The target is aspartate kinase from an Oscillospiraceae bacterium.

Target sequence, possibly a single domain: MKLDITENVSGVSFNNVPLDRTIMEDTLKIVAEAGINVDMISMTAPTSEIFSFGFTVNDDDIPKLLGVVKVLRDKECVAPMINSGNRKIVIKTDEMKKSVGYAARVFEILNRLNAMILMITTGEDEISVLIRNADADAVCATFEKELK

Starting minibinder: SSEFFKWLDENDIVARVSMLPNMPTAELADVMKEFGEFWREVDGTPEEVAKEFKELVEELKEKYKDKIKSFSMAVGKDPELGEEFFKLFFGIN

Predicted starting complex, target first:
Amino acid sequence: MKLDITENVSGVSFNNVPLDRTIMEDTLKIVAEAGINVDMISMTAPTSEIFSFGFTVNDDDIPKLLGVVKVLRDKECVAPMINSGNRKIVIKTDEMKKSVGYAARVFEILNRLNAMILMITTGEDEISVLIRNADADAVCATFEKELK
Amino acid sequence: SSEFFKWLDENDIVARVSMLPNMPTAELADVMKEFGEFWREVDGTPEEVAKEFKELVEELKEKYKDKIKSFSMAVGKDPELGEEFFKLFFGIN
Repeated sequence: MKLDITENVSGVSFNNVPLDRTIMEDTLKIVAEAGINVDMISMTAPTSEIFSFGFTVNDDDIPKLLGVVKVLRDKECVAPMINSGNRKIVIKTDEMKKSVGYAARVFEILNRLNAMILMITTGEDEISVLIRNADADAVCATFEKELK
Repeated sequence: SSEFFKWLDENDIVARVSMLPNMPTAELADVMKEFGEFWREVDGTPEEVAKEFKELVEELKEKYKDKIKSFSMAVGKDPELGEEFFKLFFGIN
């Protein structure tokens, strides 16, 4: 098992977004035009024709992102909340293919440590989580100790 | 609006789909457009919506081979109900 850690990650979240407009799509195009690399991304299924979406950026792109916020305001798009002080932790292992419940073990560790899961994805041989800096050292140490 | 959206709202369910892409942000915008269009146009029972959503995911995985590594979901304001919803709509592999 290997851990890849990306430091200086900011979450960018957009809440209460109207479904009946192309706000998410337009926002991502504006972010792309600003030269910002987006990493993890998520969206909610809508309820009452409202949804939320968010993505991660490296802290180095925050100045560009602030410029995007000004453009979004001028186009009457939704303004984001920006949450800094996070790390992305990627667990890479062949054991995910072989072991039923590997992801459940990861969730159990995070819950036991009371680590807030800001975002999580699972793949064939990797799990990526976005964790606050305050929780990240304990999370990584426990992953290294208990996961194969 | 559909039966599915009413069902989510009536049960206080929040379902979130997350992705780890490996593509330029402009291309990611095109992927997310497919999800936006799906949610704007979909109608049916929860079971029908789940089937159609799985089909969309499989089509996008094929279209963007090696550029969409994973999907996952965090569900619920009610953990007990959320776990069943998660299994029904998004699956855990």

Every structure and binding effect described here is computed, not measured.

## F4I/A29W

In the binder's first helix, F4 only grazes target A45, while A29 in the second helix rests on target L28. Is F4I/A29W worth pursuing? No, it is predicted to bind worse, so the starting design remains the reference, our best so far.

W29 spreads across target E25, L28 and K29, I4 finds no lasting partner, and binder S18 slips off target S42. The contacts don't reveal which swap is responsible.

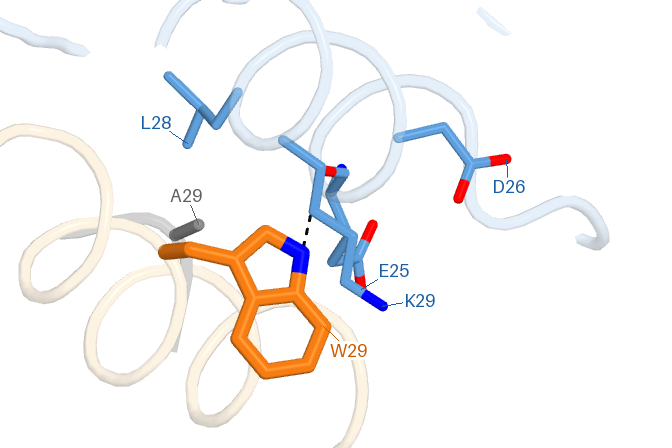
A29W, with the old side chain gray, the new one orange, and target E25, D26, L28 and K29 blue. In every panel, a dashed line is a polar contact in that particular model; a bond that most other predictions lack is treated as absent in the text.

## A15I/L20R

On the binder's first strand, A15 pairs backbones with target A45, and L20 leans on target T121. Is A15I/L20R worth it? Probably, yes. A gain in binding is predicted, and this candidate becomes the reference.

I15 keeps the backbone bond and adds packing against target A45. R20 forms a salt bridge with target E126, hydrogen-bonds to S128 and lies against M40. Together these gains plausibly outweigh repulsion from the target's nearby K88 and K92.

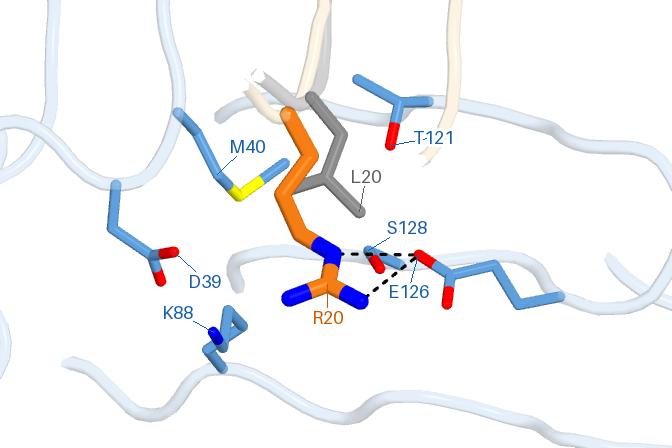
L20R among target D39, M40, K88, T121, E126 and S128.

## A26I/S72K

Binder A26, in the second helix, brushes target A32, and S72, on the second strand, hydrogen-bonds to the backbone of target I120. Does A26I/S72K favour or disfavour binding? It is predicted to do neither, and the reference stands.

I26 meets target K29 and A32, and K72 lies along target I120 and T121. Several hydrogen bonds disappear, perhaps cancelling the added packing.

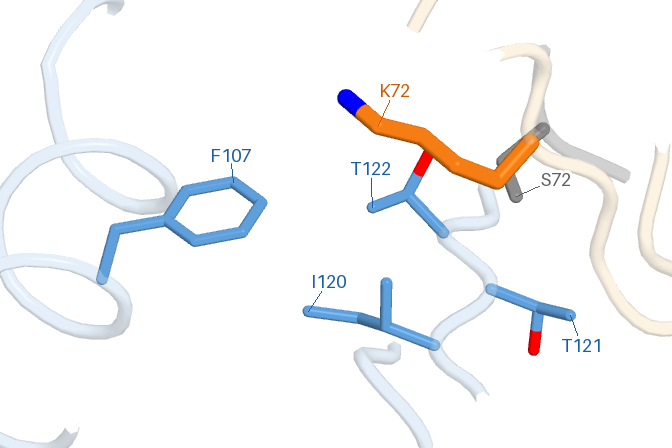
S72K beside target F107, I120, T121 and T122.

## V17I/F71L

The binder's strand residues V17 and F71 pair backbones with target M43 and T122, respectively, and V17 also bonds to target S42. Does V17I/F71L bind more tightly or more loosely? More tightly than the reference, by prediction, so both swaps carry forward.

Both pairings survive, and I17 adds packing on target M43. Binder S18 and S72 gain hydrogen bonds to the target backbone at I120 and T122. The strands may sit more snugly, though neither swap can be credited alone.

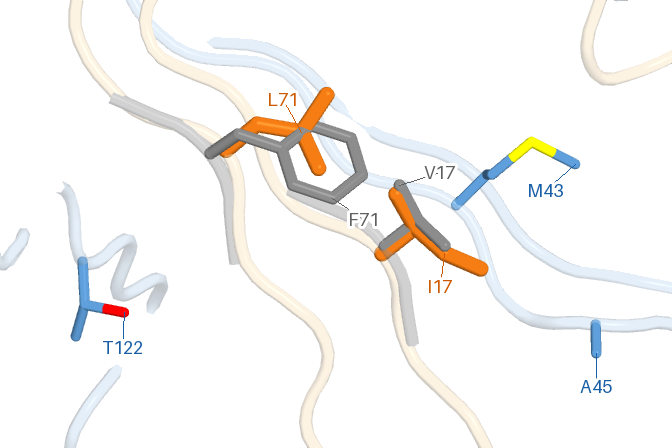
V17I and F71L with target M43, A45 and T122.

## A26G/K69R

Binder A26 skims target A32, and K69, on the second strand, scarcely reaches target E126. Is A26G/K69R a poorer binder than the reference? No, it is predicted to be equivalent, and it is set aside.

Both new residues stay at the fringe of the interface, and arginine preserves the positive charge, which probably explains the indifference.

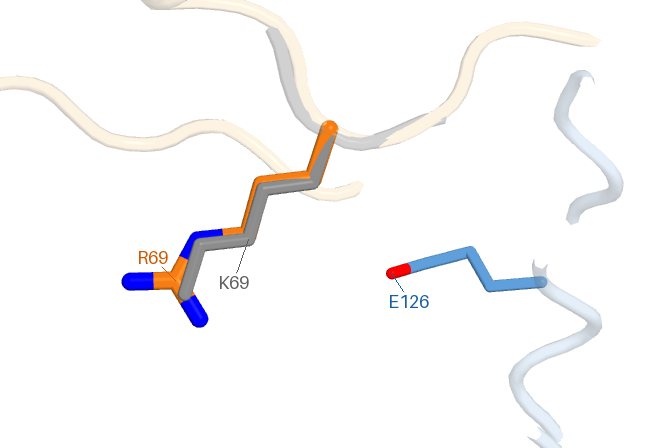
K69R near target E126.

## R20H/W39I

Binder R20 now forms salt bridges with target D39 and E126, while W39, in the second helix, covers target M43, A45 and P46. Is R20H/W39I worth pursuing? No, its computed binding is worse, and the reference holds.

H20 hydrogen-bonds to target D39, K88, E126 and S128 but makes no salt bridges, as suits a mostly neutral side chain. I39 leaves the tryptophan's patch for target L19. Lost charge pairing, lost hydrophobic cover or both could be the cost.

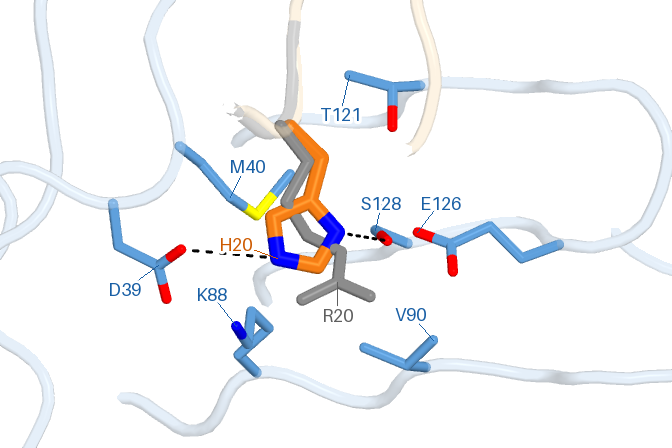
R20H amid target D39, M40, K88, V90, E126 and S128.

## S1L/R16A/P21D/W39F

At the binder's tip, S1 grazes target E49. On the first strand, R16 touches target S42 and P21 touches target D39, while W39 covers its hydrophobic patch. Is S1L/R16A/P21D/W39F worth it? Probably not; binding is predicted to fall, and the candidate is dropped.

The binder shifts position, although F39 keeps the tryptophan's partners and L1 meets target E49. A16 makes only faint contact. D21 gains a backbone bond with target D39 but brings one acid near another, a possible penalty that these combined swaps can't establish.

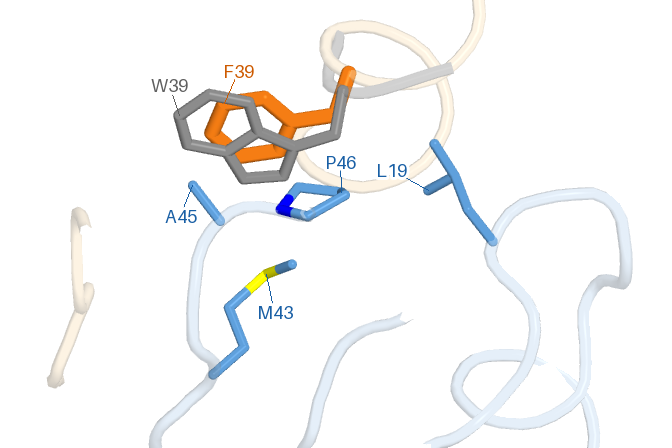
W39F against target L19, M43, A45 and P46.

## I15S/R16K/M19N/R40K

Binder I15 and M19 pair with and pack against target A45 and I41, and R16 touches target S42. In the second helix, R40 forms a salt bridge with target E25 and bonds to the target backbone at L19 and R21. Does I15S/R16K/M19N/R40K favour or disfavour binding? It strongly disfavours predicted binding and is discarded.

The candidate can't be placed reliably on the target, so its contacts are unknown. Making two hydrophobic strand residues polar may undermine the pairing, and lysine may not reproduce arginine's hydrogen bonds.

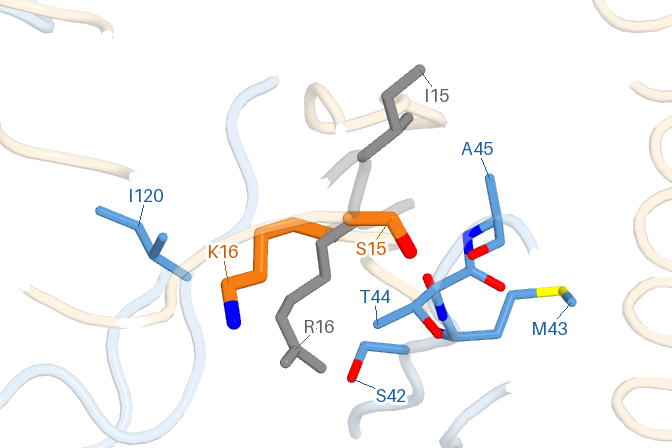
R16K and I15S, overlaid on the earlier design's pose, with target S42, M43, T44, A45 and I120.

## I15E/M19F/R20G/W39F

Binder I15 and M19 hold target A45 and I41, R20 bridges to target D39 and E126, and W39 covers target M43, A45 and P46. Does I15E/M19F/R20G/W39F bind more tightly or more loosely? Far more loosely, the prediction says, so the reference stays.

The binder shifts. Both phenylalanines find packing, but the backbone bonds at positions 15 and 19 vanish, and G20 has no stable partner. Losing strand pairing and salt bridges together is the likely trouble.

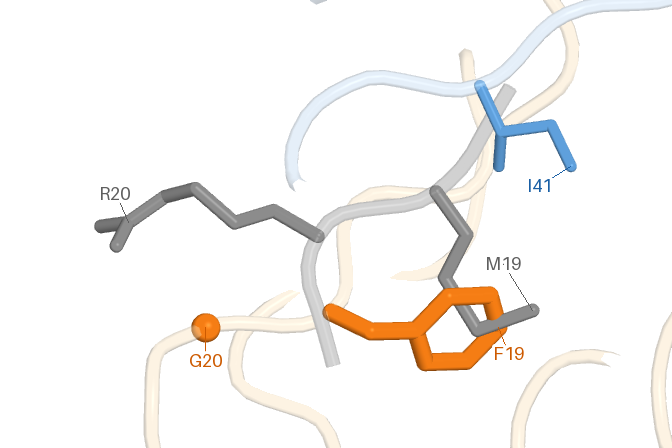
R20G and M19F near target I41, with the old binder overlaid on the new pose.

## V14L/R16Y

On the binder's first strand, V14 brushes target T44 and R16 rests on target S42. Is V14L/R16Y a poorer binder? No, it is modelled as an equivalent one, and the reference is unchanged.

Y16 settles on target T44, while L14 makes no lasting contact. Trading one modest contact for another suggests that arginine isn't essential at position 16.

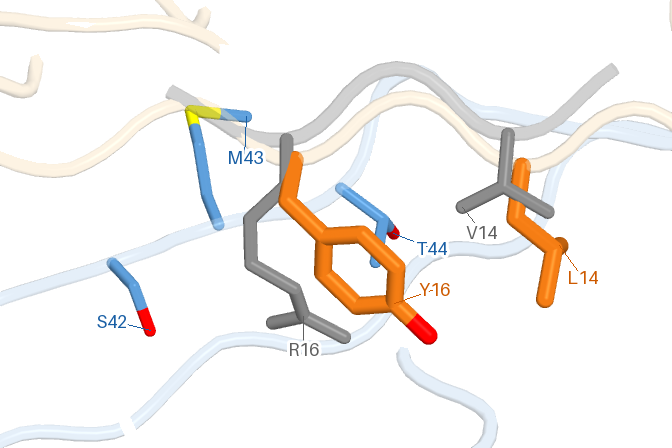
R16Y and V14L alongside target S42, M43 and T44.

## I15F/S70D

Binder I15 sits on target A45, while S70, on the second strand, hydrogen-bonds to target T121 and touches T122 and E126. Is I15F/S70D worth pursuing? Not for binding; the prediction is unchanged, and neither swap is kept.

F15 does the same job as isoleucine. D70 fits against target T122, G123 and E126, but shares that glutamate's charge, and binder L71 loses its backbone pairing. New hydrogen bonds from the first strand to target S42 may compensate.

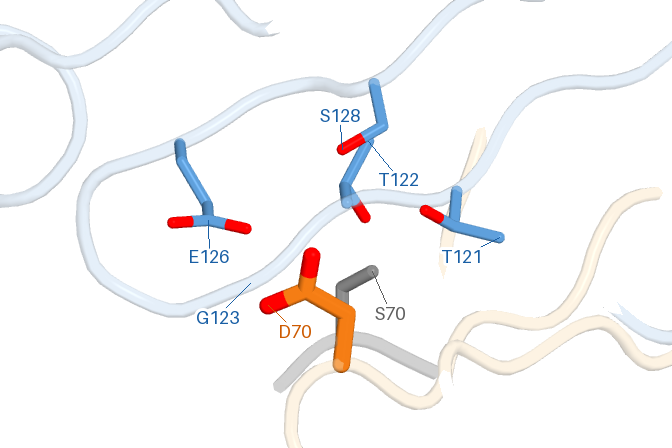
S70D with target T121, T122, G123, E126 and S128.

## F5L/R16I

In the binder's first helix, F5 lies against target P46, and R16 still touches target S42. Is F5L/R16I worth it? Probably, yes. Binding is predicted to improve, making this the new reference.

L5 keeps the contact with target P46, while I16 hardly reaches the target. Elsewhere, binder S18 gains a hydrogen bond to target S42, and binder F89 meets target L118. Branched isoleucine may steady the strand, but the swapped residues' own contacts don't explain the gain.

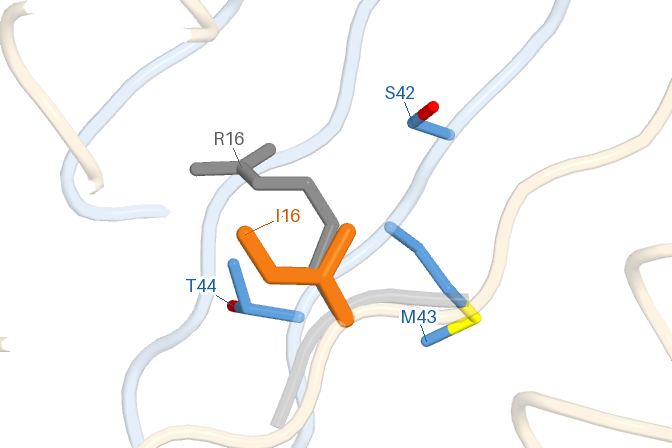
R16I beside target S42, M43 and T44.

## I17V/P21V/G36M/E58K

Binder I17 and P21 touch target M43 and D39, respectively. G36, in the second helix, only skims target L19, M24 and E25, and E58, in the third, has no regular target partner. Does I17V/P21V/G36M/E58K favour or disfavour binding? It is predicted to favour it, and all four swaps join the reference.

M36 reaches target M24, E25, M43 and F51, plausibly filling a largely hydrophobic space that glycine leaves empty. V21 gains a backbone bond with target D39; unlike proline, valine has an amide hydrogen to offer. V17 restores the starting residue and keeps its pairing, while K58 stays clear of the target. Positions 21 and 36 look the likeliest contributors, though neither is tested alone.

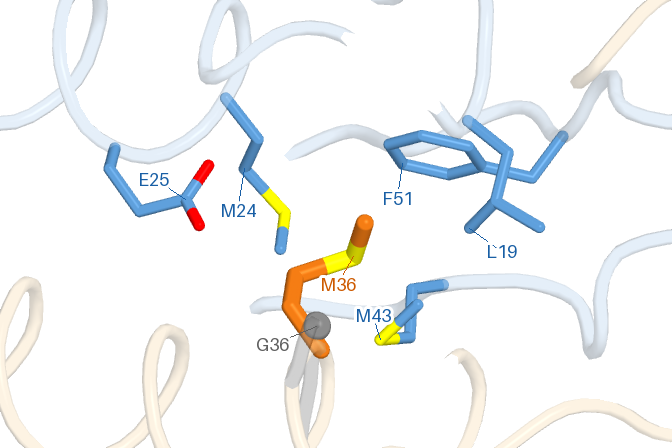
G36M among target L19, M24, E25, M43 and F51.

## F89L/F90K

In the binder's fourth helix, F89 contacts target G11, L118 and M119, and F90 contacts target S42, S52 and F53. Does F89L/F90K bind more tightly or more loosely? Neither; it is expected to bind about as well, so the reference stands.

Neither new residue keeps a steady hold, though binder L88 picks up target F107. This helix may contribute less than its contacts suggest.

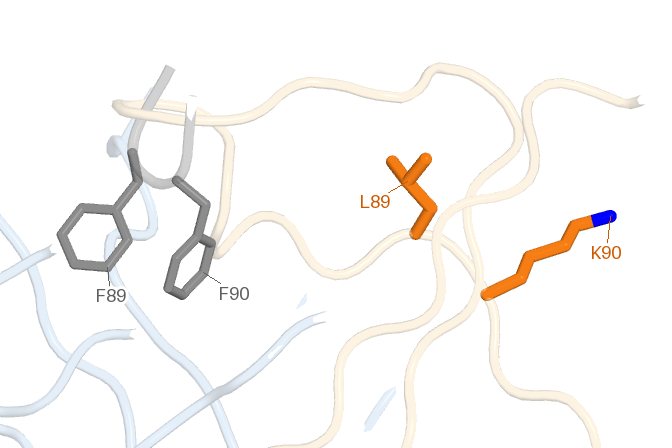
F89L and F90K, with the old binder overlaid on the new pose and no target residue near enough to draw.

## D9Y/G91T

Binder D9, in the first helix, touches target T47 and hydrogen-bonds to S48. In the binder's tail, G91 makes a backbone hydrogen bond to target N15. Is D9Y/G91T a poorer binder? No, it is computed to be equivalent, and it isn't carried forward.

Y9 still touches target T47, but both hydrogen bonds go, leaving T91 without a partner. Such peripheral bonds may be worth little because water can replace them.

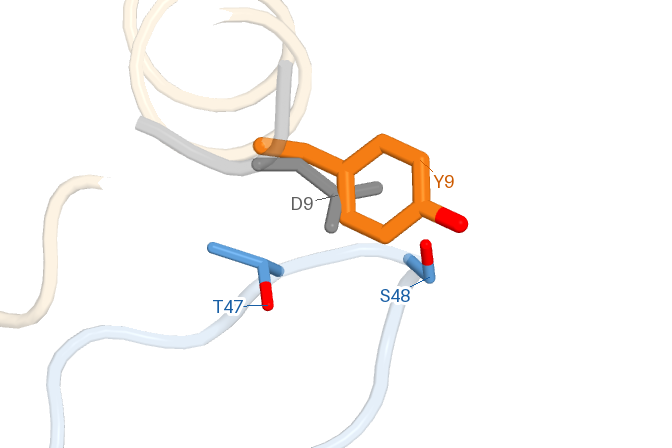
D9Y next to target T47 and S48.

## F86V/F90L

Back in the binder's fourth helix, F86 has no lasting target contact, while F90 lies on target S42, S52 and F53. Is F86V/F90L worth pursuing? Not for binding, which is predicted to stay level; the reference remains.

Neither replacement engages the target. With lysine and leucine both tolerated at position 90, its aromatic contacts appear dispensable.

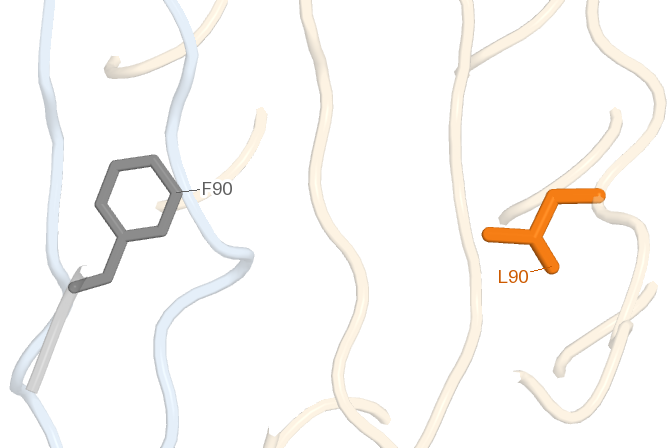
F90L, with the old binder superimposed on the new pose and no target residue within drawing range.

## T25W/L28I/W39V/K69H

In the binder's second helix, T25 nestles against target V31 and A32 and hydrogen-bonds to the backbone of I36. Binder L28 touches target V38 and I41, W39 covers target M43, A45 and P46, and K69 grazes target E126. Is T25W/L28I/W39V/K69H worth it? Probably not; binding is predicted to fall steeply, and the candidate is dropped.

W25 reaches more hydrophobic surface but loses the hydrogen bond. I28 gives up target I41, V39 gives up target M43, and H69 stays marginal. The binder's first helix also loses contacts with target P46, T47 and S48. Adding bulk at one end of the second helix while removing it at the other may spoil the fit.

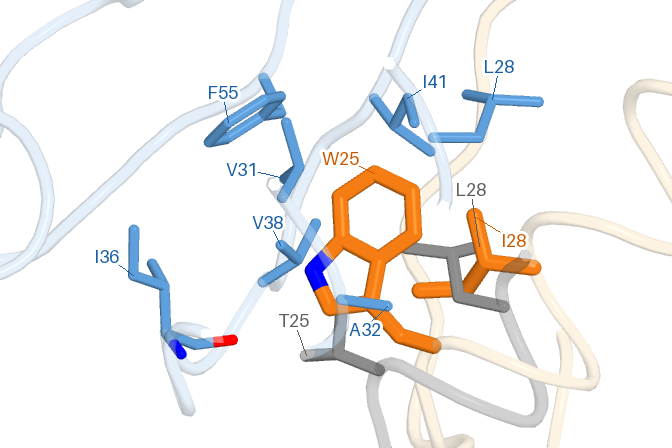
T25W and L28I with target L28, V31, A32, I36, V38, I41 and F55.

## S18A/T25I

On the binder's first strand, S18 hydrogen-bonds to target S42 and touches T121, while binder T25 bonds to the backbone of target I36. Does S18A/T25I favour or disfavour binding? It is predicted to disfavour it, and the reference holds.

A18 rests on target S42, and I25 on target L28, V31, A32 and V38. Both hydroxyl groups and their hydrogen bonds are gone, however, and the binder shifts. One or both probably help position it in a way that extra packing doesn't replace.

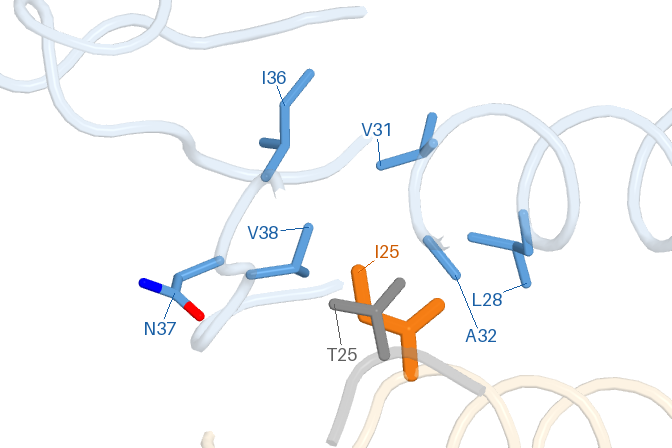
T25I facing target L28, V31, A32, I36, N37 and V38.

## What this target wants

The best design carries F5L/A15I/R16I/L20R/P21V/G36M/E58K/F71L and is predicted to bind far better than the start.

Its sequence: SSEFLKWLDENDIVIIVSMRVNMPTAELADVMKEFMEFWREVDGTPEEVAKEFKELVKELKEKYKDKIKSLSMAVGKDPELGEEFFKLFFGIN

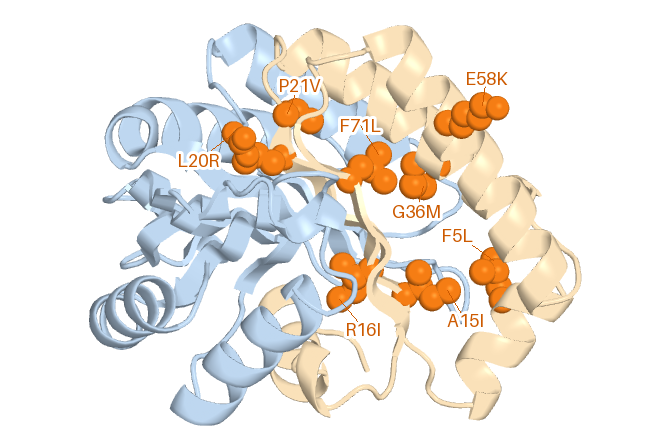
The whole final complex, with the target pale blue, the binder pale orange and side chains that differ from the start as orange spheres.

The predictions favour a binder whose first strand pairs with the target's backbone, joining binder positions 15, 17, 19 and 21 to target A45, M43, I41 and D39. Hydrophobic side chains suit these positions, with isoleucine or phenylalanine at 15 and valine or isoleucine at 17. Position 16 tolerates variety, while position 20 appears to prefer an arginine that reaches target E126. The second strand adds a backbone pairing between binder L71 and target T122.

On the binder's second helix, the predictions favour substantial hydrophobic side chains at L28, M32, M36 and W39, covering the target surface around M24, I41 and M43. Small hydroxyl residues at binder positions 18 and 25 supply hydrogen bonds, and binder R40 pairs with target E25. Binder positions 9, 26 and 89 to 91 seem forgiving.

Because swaps come in groups, these preferences remain inferences. With that caution, the predictions argue against polar residues at binder positions 15 and 19, removing the charge at 20, trading the hydroxyls at 18 and 25 for hydrophobic groups, and shrinking W39.